# Design review: an antibody Fv against a YlxP-like protein

The target is a YlxP-like protein from Bacillales.

Target sequence: MIGLVHCECFLPECYSLKEKRSILQSLITRARRLNISISGMDHQDVWQRTTLAIACINNSRKVIEKELDHVLKLIDHSEGIECHSVQYEWL

Starting Fv, numbered sequentially along each chain: VH: QVELVQSGAEVKKPGESLKISCKGSGYTSDAGYVGWVRQAPGKGLEWMGEISLAFLWTEYSPSFQGQVTISADKSISTAYLQWSSLKASDTAMYYCARTKDYDDGYVYWGQGTLVTVSS VL: DIALTQPASVSGSPGQSITISCTGTSSDVGGFDYVSWYQQHPGKAPKLMIYEVSKRPSGVSNRFSGSKSGNTASLTISGLQAEDEADYYCSSWVSNSNITVFGGGTKLTVL

Every structure and binding effect here is a computed prediction, presumably a reasonable guess, and none has been measured.

## 1. Heavy-chain Y33G and F55S

Together, heavy-chain Y33G and F55S make predicted binding far weaker than in the starting design. Heavy-chain Tyr33 lies against target Lys62 and hydrogen-bonds to Glu65, while heavy-chain Phe55 rests on target Glu65, Tyr88 and Trp90. Without both rings, the Fv cannot be placed reliably. Lost packing is the likely cause, though the two mutations cannot be judged separately.

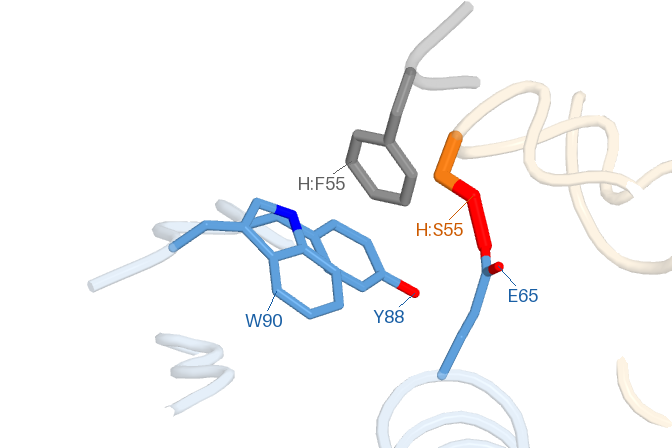
Heavy-chain F55S beside target Glu65, Tyr88 and Trp90, with the old side chain gray, the new one orange and target residues blue. Throughout, dashed lines are the polar contacts of just the one model drawn; the text goes by what most predictions agree on, which may be fewer bonds.

## 2. Heavy-chain W57R

Heavy-chain W57R leaves predicted binding about the same, so the starting design remains the incumbent. Like tryptophan, arginine touches target Arg61 and Trp90. It adds a salt bridge to target Glu65 but brings positive charge near Arg61. The pose shifts, trading salt bridges elsewhere, and the gains and losses may cancel.

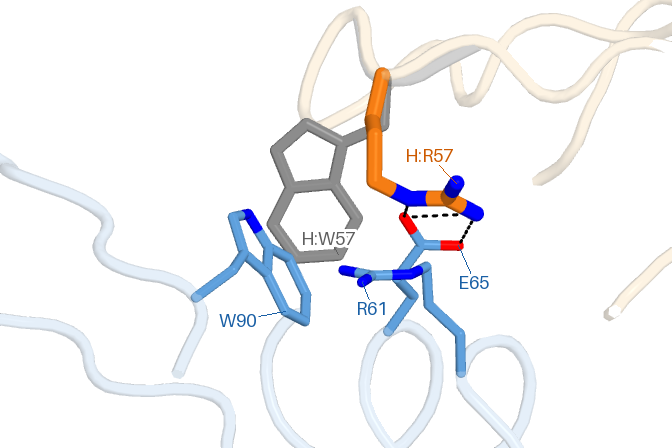
Heavy-chain W57R near target Arg61, Glu65 and Trp90, with the old binder overlaid on the new pose.

## 3. Heavy-chain E59R and Y102D, light-chain Y34A

The calculation strongly disfavors heavy-chain E59R and Y102D with light-chain Y34A. In the incumbent, these positions respectively form a salt bridge with target Arg61, cover Glu65 and Asp69, and touch Lys66. The variant has no dependable pose, plausibly because it removes two rings and sets like charges face to face in two places.

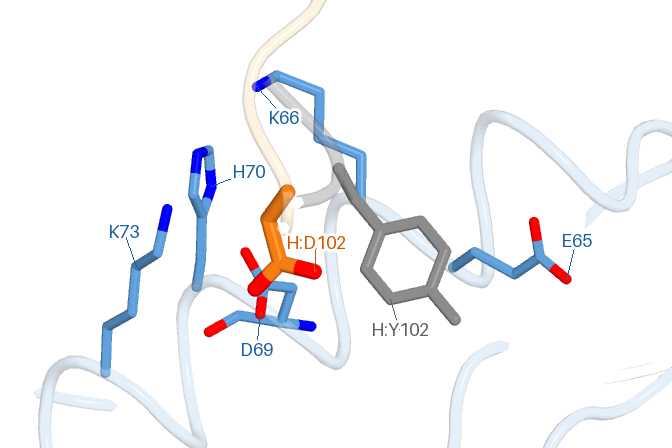
Heavy-chain Y102D, overlaid on the earlier pose, near target Glu65, Lys66 and Asp69.

## 4. Light-chain W93F

Light-chain W93F is computed to be favorable, and this variant becomes the incumbent. The smaller ring keeps tryptophan's contacts with target Lys62 and Val63 but gives up Ser60. Light-chain Phe32 now also reaches target Val63, suggesting that less bulk lets the neighboring loop settle closer.

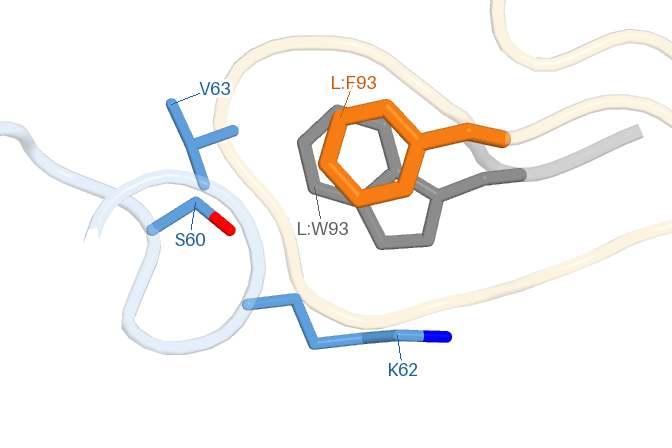
Light-chain W93F beside target Ser60, Lys62 and Val63.

## 5. Heavy-chain D101Y, light-chain F32L

Combining heavy-chain D101Y with light-chain F32L gives a much poorer predicted binder. The first mutation removes a salt bridge to target Lys73, and the second replaces the ring that meets target Val63. No reliable complex emerges, and either loss could be responsible.

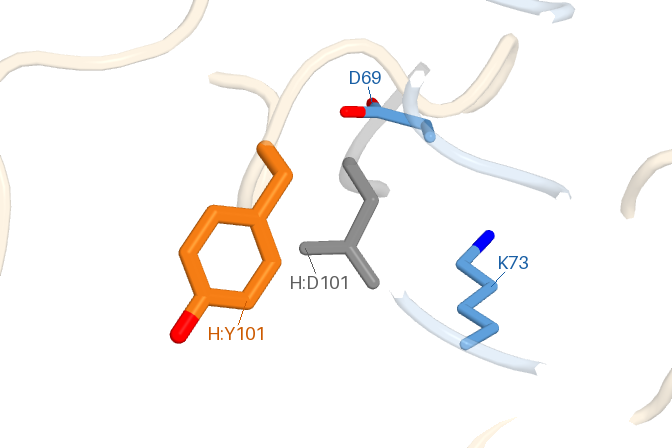
Heavy-chain D101Y near target Asp69 and Lys73.

## 6. Heavy-chain Y102H, light-chain S97N and N98E

Predicted binding is weaker with heavy-chain Y102H plus light-chain S97N and N98E. The histidine gains hydrogen bonds to target Asp69 but loses tyrosine's contact with Lys66. Light-chain position 97 loses its backbone hydrogen bond to target Ser60. Light-chain Glu98 still bonds to target Ser60 and the Arg61 backbone, but no longer holds Lys62. The new polar contacts apparently fail to repay these losses.

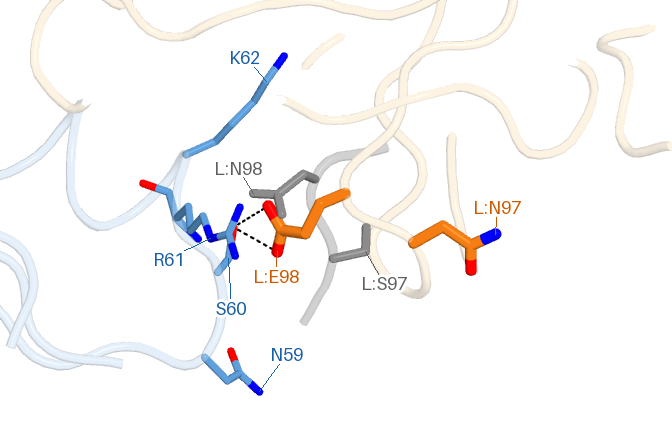
Light-chain N98E and S97N beside target Asn59, Ser60, Arg61 and Lys62.

## 7. Heavy-chain A54K, light-chain F93M

Heavy-chain A54K with light-chain F93M is favored by the calculation, and both pass into the incumbent. Lysine reaches target Tyr88, where alanine has no steady contact. Methionine keeps target Lys62 but releases Val63, and heavy-chain Glu59 loses its salt bridge to target Arg61. Lysine's reach may outweigh the losses, but its effect is not isolated.

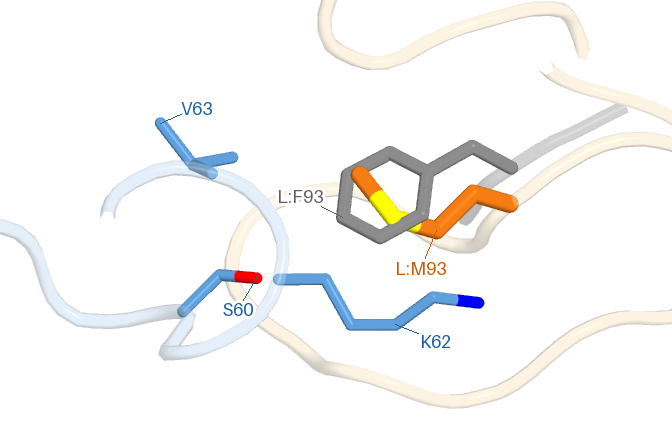
Light-chain F93M near target Ser60, Lys62 and Val63.

## 8. Heavy-chain F55Y, light-chain Y34F

The pairing of heavy-chain F55Y and light-chain Y34F is computed to be strongly unfavorable. Heavy-chain Tyr55 retains target Glu65 and Trp90 but loses Tyr88, while either ring at light-chain position 34 touches target Lys66. The added hydroxyl may fit poorly against the target's aromatic patch, although so small a contact change hardly explains so large a drop.

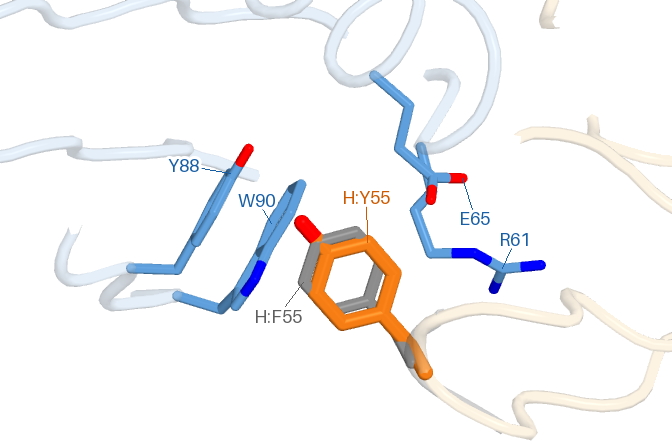
Heavy-chain F55Y among target Arg61, Glu65, Tyr88 and Trp90.

## 9. Heavy-chain W57R, light-chain G30E and M93F

With heavy-chain W57R and light-chain G30E and M93F, predicted binding is stronger, and all three are carried forward. Heavy-chain position 57 exchanges target Lys62 and Glu65 for Met1 and Trp90, staying against Arg61 despite the like charge. Light-chain Phe93 adds target Arg61 to its Lys62 contact, while light-chain position 30 makes no steady contact before or after.

The pose shifts, bringing heavy-chain Glu50 against target Arg61 and breaking the salt bridges from heavy-chain Asp101 and light-chain Glu52. Since W57R alone is about neutral in the starting design, the gain probably depends on the other mutations or the changed background.

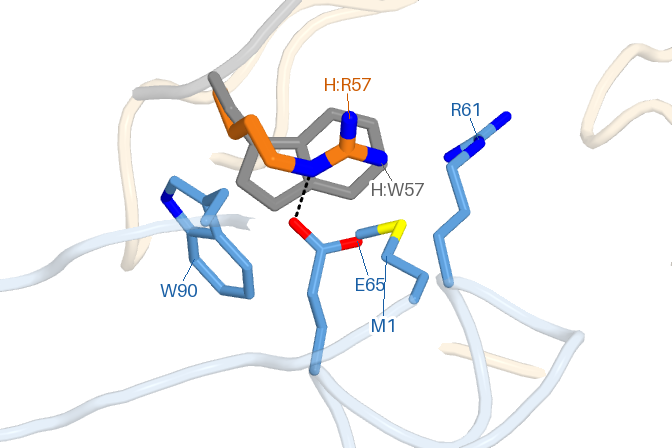
Heavy-chain W57R near target Met1, Arg61, Glu65 and Trp90, with the old binder overlaid on the new pose.

## 10. Heavy-chain F55I

Heavy-chain F55I alone yields a far poorer predicted binder. In the incumbent, this CDR-H2 phenylalanine spans the target's helix residues Glu65, Leu68, Asp69 and Leu72 and its strand residues Tyr88 and Trp90. Isoleucine loses Leu68, Asp69 and Leu72. Hydrophobicity alone seems insufficient, as the shorter, branched side chain cannot cover the same surface.

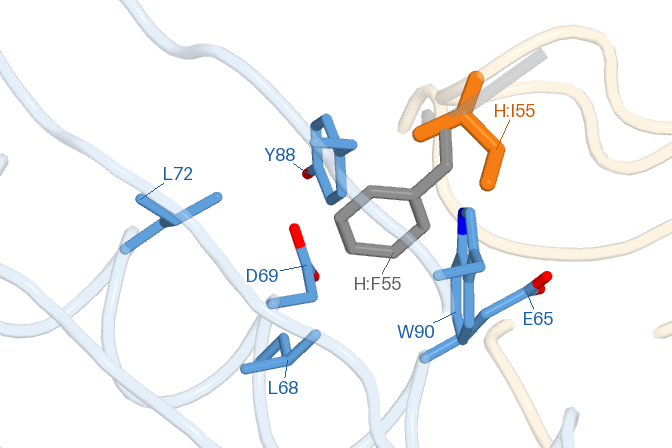
Heavy-chain F55I among target Glu65, Leu68, Asp69, Leu72, Tyr88 and Trp90.

## 11. Heavy-chain R57E, light-chain F93Y

Heavy-chain R57E with light-chain F93Y is heavily disfavored by the calculation. Glutamate turns the like-charge encounter with target Arg61 into a salt bridge and hydrogen-bonds to Trp90, but loses Met1. Tyrosine bonds to target Ser60 and leaves Arg61. Heavy-chain Glu50 also loses its packing and salt bridge with target Arg61, so the new charge pair may merely displace a better arrangement.

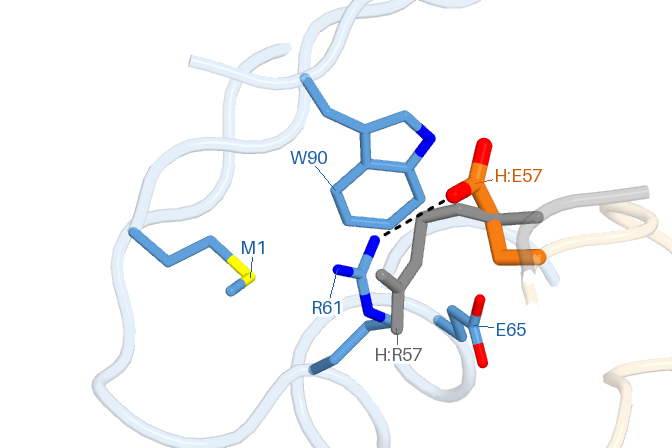
Heavy-chain R57E beside target Met1, Arg61, Glu65 and Trp90.

## 12. Heavy-chain T28D, K54A and T58I

Predicted binding is much weaker after heavy-chain T28D, K54A and T58I. Of these positions, only 54 steadily touches the target: its lysine now forms a salt bridge with target Asp69, which alanine only grazes. Heavy-chain Glu50 and Ser52 also lose their bonds to target Arg61 and Glu65, respectively. Removing the lysine is the simplest explanation, but the other mutations could act indirectly.

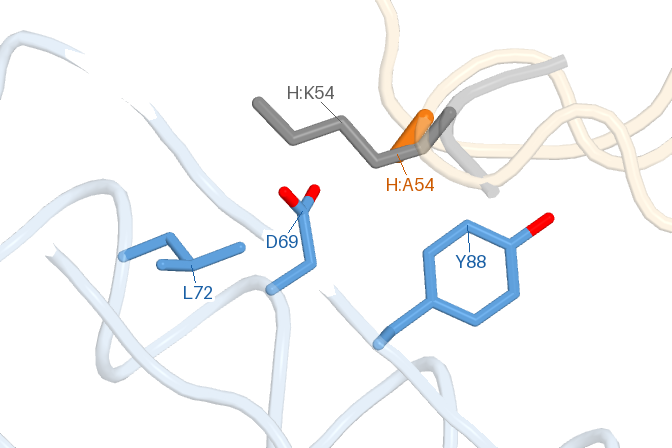
Heavy-chain K54A near target Asp69, Leu72 and Tyr88.

## 13. Heavy-chain K54Y, F55K and Y102D

The variant carrying heavy-chain K54Y, F55K and Y102D is computed to be highly unfavorable. In the incumbent, all three positions meet target Asp69, through a salt bridge, ring packing and a hydrogen bond, respectively. The variant cannot be positioned with confidence. Lysine facing a largely hydrophobic patch and aspartate facing target acids are both plausible liabilities.

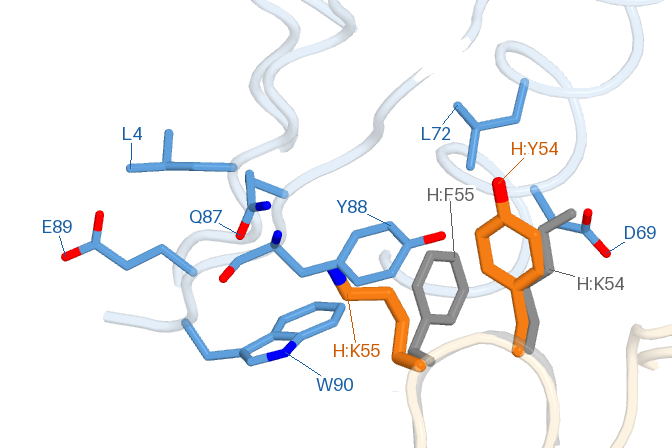
Heavy-chain F55K and K54Y, overlaid on the earlier pose, near target Asp69, Leu72, Tyr88 and Trp90.

## 14. Heavy-chain F55D

Heavy-chain F55D makes predicted binding far weaker. Aspartate abandons phenylalanine's whole patch and pairs with target Arg61 in a shifted pose, while heavy-chain Glu50 loses that partner. New contacts with target Lys66 apparently cannot replace the ring's packing.

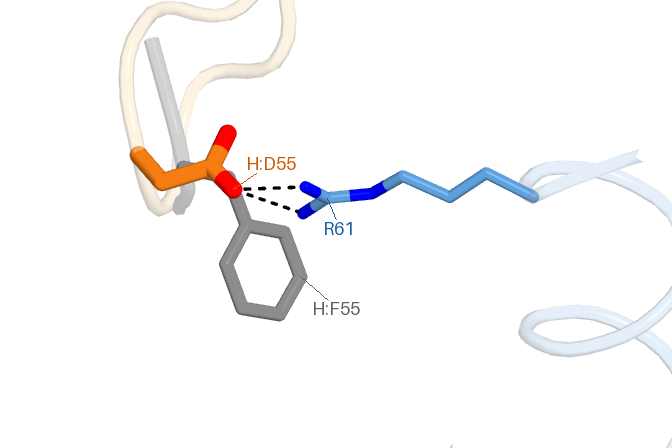
Heavy-chain F55D beside target Arg61, with the old binder overlaid on the new pose.

## 15. Light-chain N98V

The calculation strongly disfavors light-chain N98V. This CDR-L3 asparagine hydrogen-bonds to the backbone of target Asn59 and Arg61 and lies against Arg61. Valine's side chain cannot make such bonds, and the variant finds no reliable pose, suggesting that the amide anchors this edge of the interface.

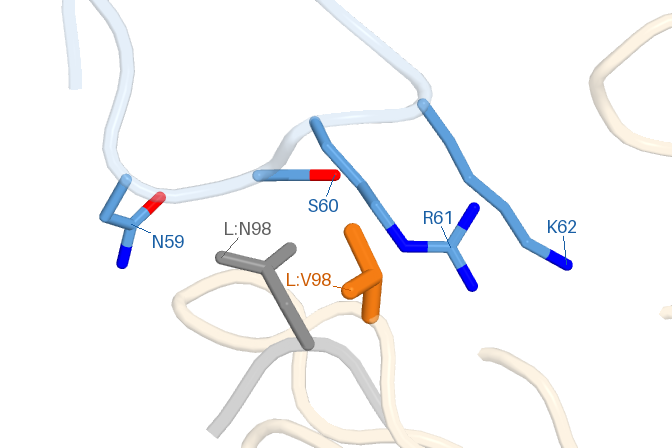
Light-chain N98V, overlaid on the earlier pose, near target Asn59, Ser60, Arg61 and Lys62.

## The resulting design

Variant 9 is the best overall, differing from the start by heavy-chain A54K and W57R and light-chain G30E and W93F. Its predicted binding is far stronger than the starting design's, and its interface is modelled with moderate confidence.

Final Fv: VH: QVELVQSGAEVKKPGESLKISCKGSGYTSDAGYVGWVRQAPGKGLEWMGEISLKFLRTEYSPSFQGQVTISADKSISTAYLQWSSLKASDTAMYYCARTKDYDDGYVYWGQGTLVTVSS VL: DIALTQPASVSGSPGQSITISCTGTSSDVEGFDYVSWYQQHPGKAPKLMIYEVSKRPSGVSNRFSGSKSGNTASLTISGLQAEDEADYYCSSFVSNSNITVFGGGTKLTVL

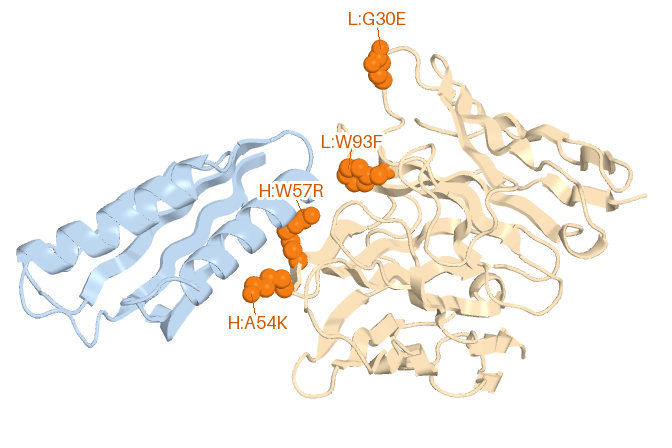
The final complex, with the target pale blue, the binder pale orange and side chains that differ from the start as orange spheres.

## What this target wants from a binder

The predictions most clearly favor phenylalanine at heavy-chain position 55, spanning target Leu68, Leu72, Tyr88 and Trp90, and asparagine at light-chain position 98, bonding to the target backbone. Single mutations at either are very costly. At light-chain position 93, near target Lys62, they prefer phenylalanine to tryptophan.

Less directly, combined mutations support tyrosines at heavy-chain positions 33 and 102 against the target helix, and lysine at heavy-chain position 54 opposite target Asp69. The favored pose surrounds target Arg61 with heavy-chain Glu50 and Glu59, which may explain why heavy-chain Arg57 is tolerated nearby.

The predictions argue against shrinking or charging the central aromatic side chains, and against making the anchoring asparagine hydrophobic. They also caution against adding acids near target Arg61: both variants that form a new salt bridge there lose the one from heavy-chain Glu50 and are much poorer predicted binders.